Refining a minibinder against an HPt domain-containing protein

The starting design is an 89-residue minibinder that lays its third and fourth helices, and the loop between them, across a helical face of an HPt domain-containing protein from Actinomycetes. Every structure here, and every gain, loss or tie in binding, is computed rather than measured.

Target sequence: MTDNHRPERSGPSGRVCPSVLWALADQVGEGEAAAFMDRFIGLWPQRCHRLHRAVNQHDAEAGLDAALSLSTAASMVGASSLGALASRLHEGISSASTPGAWRDVVAMLDELDQLGNETISDIDRLRRSLMSADEKGHG

Starting binder sequence: MKITEKEVEELIELVANPKDEKERKEIAKLLKKLIKYYFEDMAENSELKKEAKLILKYFDHGPGHGEFSEDGQDNIILFLKRLLKEIKK

Computed backbone of the complex, before any changes:
């Protein structure tokens, strides 16, 4: 009986909060929660491309829409770090009135790509953990 | 006037397959009405209430007044499925 697998607490640097996902599964069922997690993973390239296109074209209207949609989805899966970045993008786009301001927003896109890919990996791990626990609980 | 399980189920289908711009605007009106009706019944600081605020913001300040991107449709559908579970309580 070793406790080598003690999970760390969700801290300020935690990318995904497991308790949000477990609450979602409790509310809508593990099947629906897993399906949303799969669609979040599958839609990530589209969300990423939407933000890149809008920011590189200085299209504030499209960028604000894409950032708000990402912030909403991130909230639903417990992806707090990605949600915070989406909020920063929304704020930056809202304030962008000069080429220099847009350059600062463009600079956030590398962080978006990296954090998004890391978040997808975390969600995939949690999804597998959810399905594994379900099989053990009820066979 | 209370909103029934059947009405929420119909709204889920409308969000998934809107026919035209008029129907999209009607969906936005119905969704706003639904959220406002249940808003005070939602627990303070609940995830559902946070999501409700984000969806209202999306419809009020987004481009195209009720236009749905593919990823935006998914957000709204999941919210409605969560709300449907609350109505059944």

From binder helix 3, Glu51, Leu54, Lys57 and Tyr58 cover a strip of the target formed by Met76, Thr72, Leu68 and Asp65. On helix 4, Asn75 and Leu78 occupy the middle of the interface, while Asp71, Asp74 and Lys81 form salt bridges around them and Arg82 hydrogen-bonds to target Gln27. Each candidate is made from, and compared with, the best design so far, called the parent sequence.

Against the parent sequence, the N75K and L78K candidate loses heavily on predicted affinity. In the parent, Asn75 hydrogen-bonds to the backbone of target Ser69, and Leu78 nestles among target Leu24, Phe36 and Met76. With two lysines, no reliable binding arrangement emerges. Burying charge in this largely nonpolar area is probably costly, though the two effects cannot be separated.

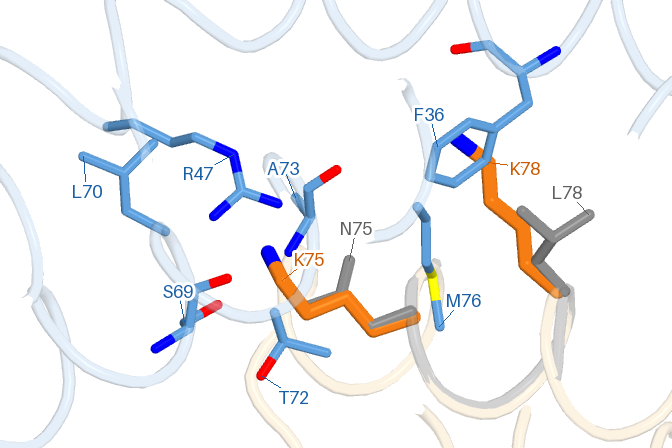
N75K and L78K laid onto the parent's pose, with old side chains gray, new ones orange, and target residues including Phe36, Ser69 and Met76 blue. The close-ups each come from a single predicted structure, whose polar contacts are dashed; the discussion ignores those that don't recur across predictions.

The E51N candidate is set against the parent sequence, and its predicted binding is far superior. Both side chains rest on target Met76, while binder Arg82 shifts its packing from target Val28 to Gln27. These contacts hardly explain so large a gain, although a neutral amide may be easier to bury beside methionine than a carboxylate. E51N is carried forward.

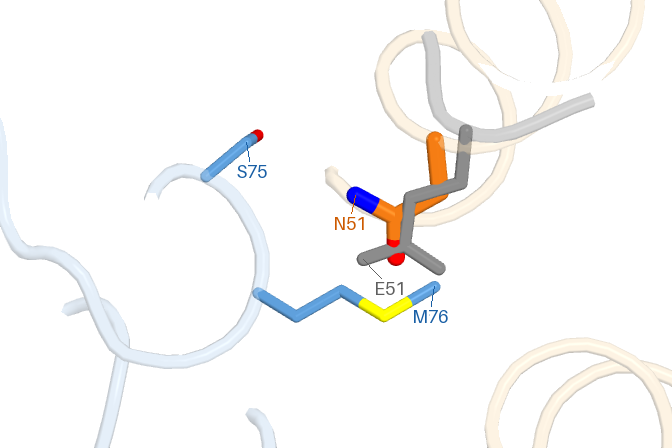
E51N beside target Ser75 and Met76.

With G64K, the binder is predicted to bind more tightly. The loop glycine's backbone hydrogen bond to target Glu61 gives way to lysine packing, plausibly helped by opposite charges. New hydrogen bonds join the backbone of binder His61 to target His90, and binder Ser69 to target Asp65. These may outweigh losses that include binder Asp71's salt bridge to target Arg47. G64K is kept.

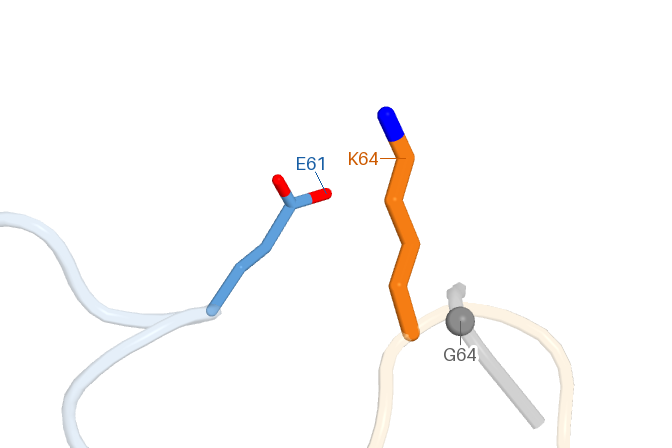
G64K beside target Glu61.

Against the parent sequence, S69D loses by a wide margin on modelled affinity. The binder serine hydrogen-bonds to target Asp65, whereas aspartate brings a negative charge close to that same acid. Repulsion, along with loss of the bond to target His90, probably outweighs a new salt bridge to target Arg50.

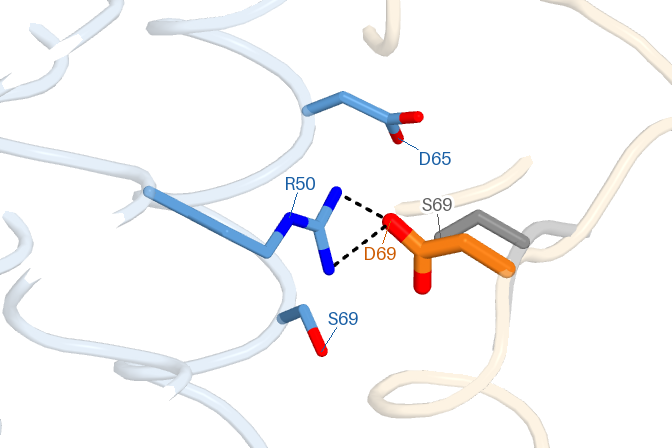
Binder replacement S69D with target Arg50, Asp65 and Ser69.

When R82K is compared with the parent sequence, its computed binding is inferior. Lysine keeps the charge and the contact with target Leu24, but neither touches nor hydrogen-bonds to target Gln27. Arginine's longer reach and broad guanidinium group seem to matter beyond charge alone.

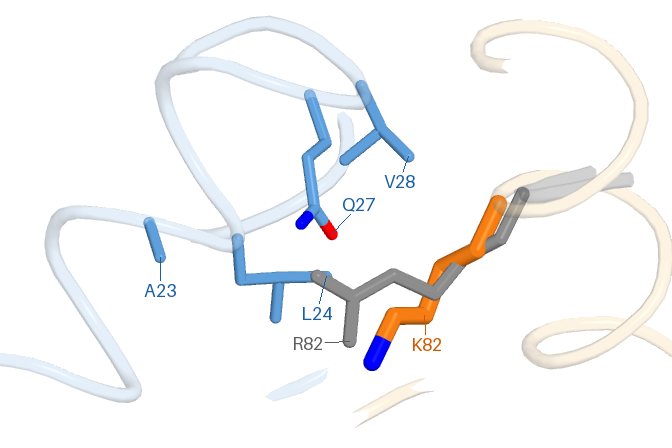
R82K with target Leu24, Gln27 and Val28.

With E47W and E67K, the binder is expected to hold the target more tightly. Binder Glu47 only grazes target Val20, but tryptophan lies against target Leu24 and Met76 and hydrogen-bonds to the latter's backbone. Binder Asn51 also gains a bond to target Ser75. Loop position 67 makes no lasting contact in either form, so the visible changes centre on the tryptophan, though neither replacement is tested alone. Both are carried forward.

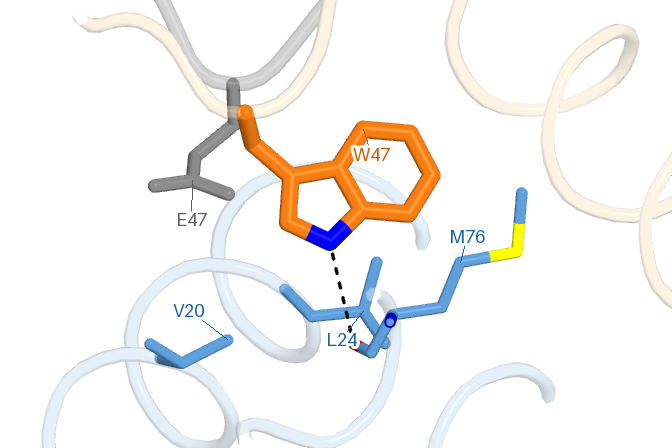
E47W with target Val20, Leu24 and Met76.

Against the parent sequence, the D71Y and R82F candidate loses badly on predicted affinity. Tyr71 gives up aspartate's salt bridge to target Arg50, but lies along target Gln46, Arg47 and Arg50 and hydrogen-bonds to the glutamine. Phe82 exchanges the bond to target Gln27 for nonpolar contacts, and the binder shifts on the target. This comparison alone cannot apportion the loss.

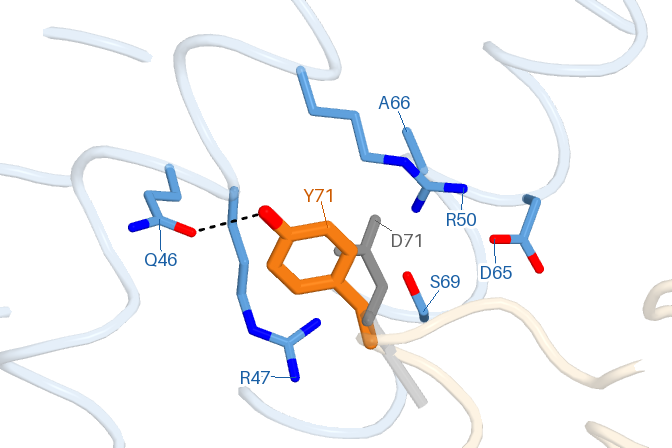
D71Y with target Gln46, Arg47, Arg50 and Asp65.

R82F alone is set against the same parent, and its modelled binding is far inferior. Phenylalanine again meets target Leu24, Val28 and Phe36 but cannot replace arginine's bond to Gln27. The binder again shifts, and its Leu54 and Lys57 leave target Thr72 and Leu68. A locally sensible hydrophobic contact thus seems to unseat helix 3, and R82F could account for the preceding loss too.

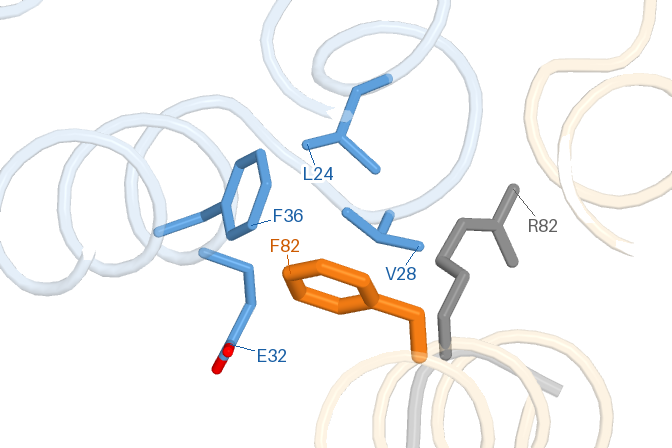
R82F near target Leu24, Val28 and Phe36, with the old binder laid onto the new pose.

With G62M, the binder is predicted to bind less tightly. The glycine, at the end of helix 3, skims target Glu61, Leu64, Asp65 and Leu68. Methionine finds no stable partner, and the neighbouring binder His61 loses its bond to target His90. A large side chain may disturb the turn into the loop.

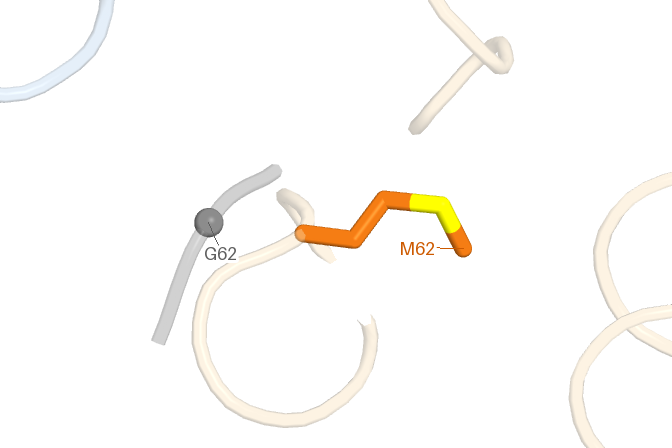
G62M, with the old binder laid onto the new pose and no target residue near enough to draw.

Against the parent sequence, the candidate carrying L54K, I55V and D71Y wins on predicted affinity. Lys54 retains leucine's contact with target Thr72, adds target Ser75 and hydrogen-bonds to target Ser71, a reasonable match for this hydroxyl-rich patch. The smaller Val55 mostly withdraws from target Met76. Tyr71 trades a salt bridge for packing against target Gln46 and Arg50, and removes a negative charge near target Asp65. The credit cannot be divided, and all three are kept.

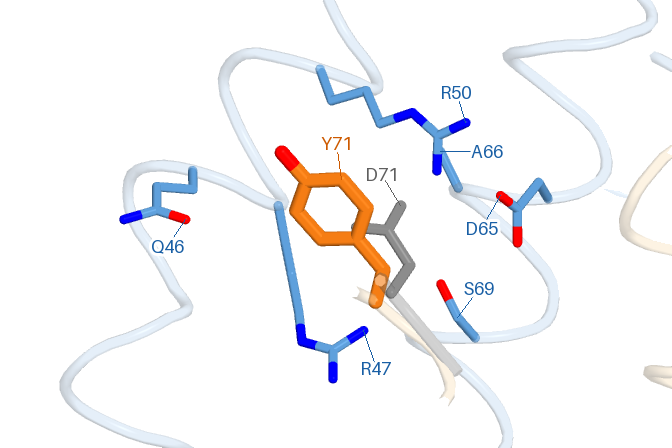
D71Y among target Gln46, Arg47, Arg50 and Asp65.

The K54Y and N75T candidate is set against the new parent, and its computed binding is far inferior. Tyr54 keeps only the contact with target Ser75. Thr75 still fits among target Thr72, Ala73 and Met76 and adds Phe36, but lacks asparagine's hydrogen bond to the backbone of target Ser69. Binder Trp47 also loses its hydrogen bond. The added packing apparently cannot replace these polar links.

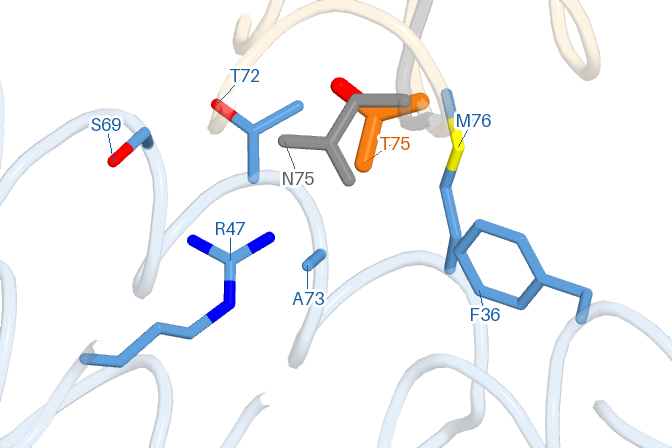
N75T with target Phe36, Ser69, Thr72, Ala73 and Met76.

With N51L, V55I and N75Q, the binder is expected to bind much less tightly. Leu51 stays on target Met76 but cannot hydrogen-bond to target Ser75, and Ile55 makes no lasting contact. Gln75 preserves the bond to target Ser69, yet its extra length may crowd the centre. Binder Trp47 and Lys54 lose their hydrogen bonds and binder Leu78 leaves target Leu24, although no single replacement can be blamed.

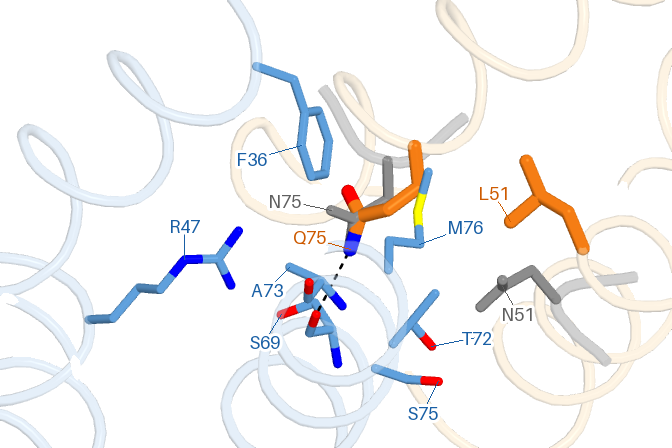
N75Q and N51L with target Phe36, Ser69, Ser75 and Met76.

Against the parent sequence, K54R roughly ties on predicted affinity. Arginine touches target Ser75 but gives up target Ser71 and Thr72, and binder Asn51 loses its hydrogen bond. The bonds to these two serines therefore seem dispensable, or are offset by new packing between binder Tyr71 and target Arg47. Lys54 stays.

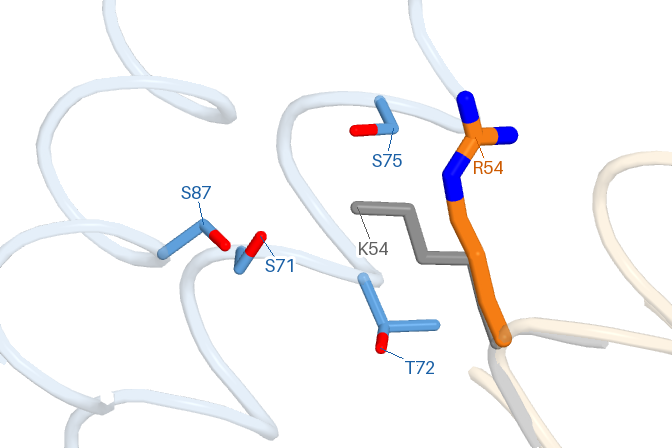
K54R with target Ser71, Thr72, Ser75 and Ser87.

When the K64H and K85L candidate is compared with the parent sequence, its modelled binding is far inferior. His64 loses lysine's contact with target Glu61, and the nearby bond to target His90 disappears. Leu85 rests on target Val28 just as lysine does. The lost contacts lie around the loop, but removing either positive charge could contribute.

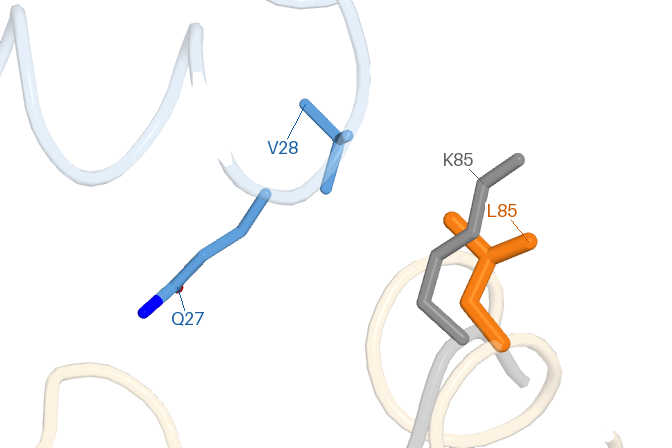
K85L beside target Gln27 and Val28.

With K54Y and R82I, the binder is predicted to bind far less tightly. Tyr54 again reaches only target Ser75. Ile82 contacts target Leu24 and Val28 but forfeits the hydrogen bond to target Gln27. Although its effect is not isolated, this agrees with the results for lysine and phenylalanine at position 82.

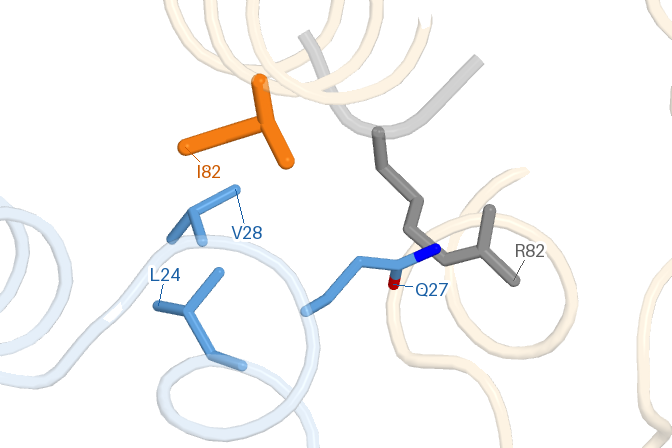
R82I with target Leu24, Gln27 and Val28.

Against the parent sequence, the K54M and Y58V candidate loses heavily on computed affinity. Met54 touches target Ser71 and Thr72 without lysine's hydrogen bond. The parent's Tyr58 spans target Asp65, Leu68 and Ser69 and hydrogen-bonds to the aspartate, whereas valine reaches only Leu68. Links to target His90, Glu61 and Gln27 are also lost, suggesting a wider loosening.

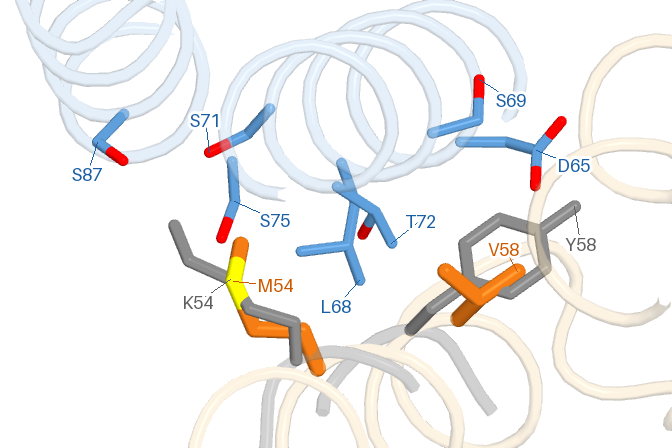
K54M and Y58V with target Asp65, Leu68, Ser71 and Thr72.

The K54T and S69R candidate is set against the parent sequence, and its predicted binding is far inferior. The short Thr54 touches only target Thr72. Arg69 might seem a natural partner for target Asp65, but it loses serine's bond there and settles on nothing else. Binder Tyr58 also lets go of that aspartate, so fit may matter more here than complementary charge.

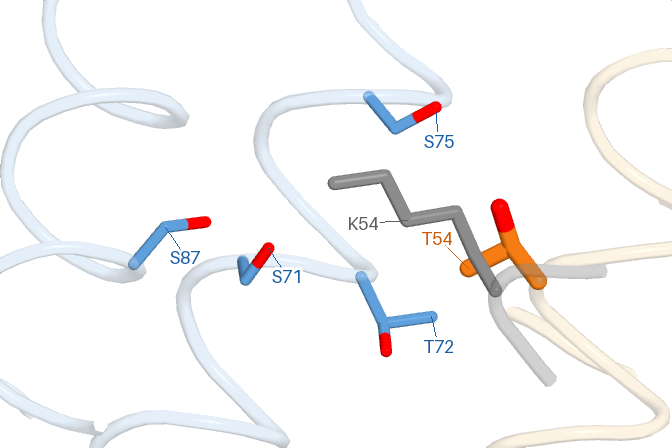
K54T with target Ser71, Thr72 and Ser75.

The best design overall carries E47W, E51N, L54K, I55V, G64K, E67K and D71Y. Its interface is modelled with confidence, and it is predicted to bind far better than the starting design.

Final binder sequence: MKITEKEVEELIELVANPKDEKERKEIAKLLKKLIKYYFEDMAENSWLKKNAKKVLKYFDHGPKHGKFSEYGQDNIILFLKRLLKEIKK

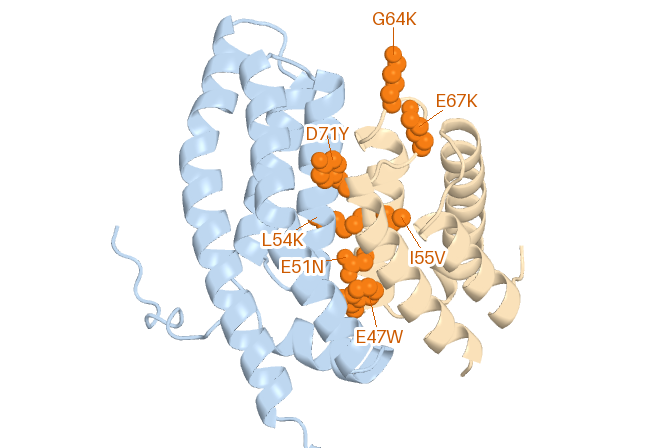
The final complex, with the target pale blue, the binder pale orange and side chains that differ from the start as orange spheres.

The predictions favor a binder that covers target Leu24, Phe36 and Met76 with large nonpolar side chains, here Trp47 and Leu78, and places compact neutral amides alongside at positions 51 and 75. At the edges, they favor Arg82 reaching target Gln27, and the best design retains salt bridges from binder Asp74 and Lys81 to target Arg39 and Glu32. Binder position 54 accepts a long basic side chain, lysine or arginine, and position 71 accommodates tyrosine. The acidic patch of target Asp65 and Glu61 is best met by the hydroxyls of binder Tyr58 and Ser69 and by Lys64. Glycine is preferred to methionine at position 62, next to the backbone bond to target His90 that many weaker candidates lose.

The predictions argue against lysines in the nonpolar centre, an acid facing target Asp65, and giving up well-placed hydrogen bonds for extra hydrophobic contact, most clearly at binder position 82.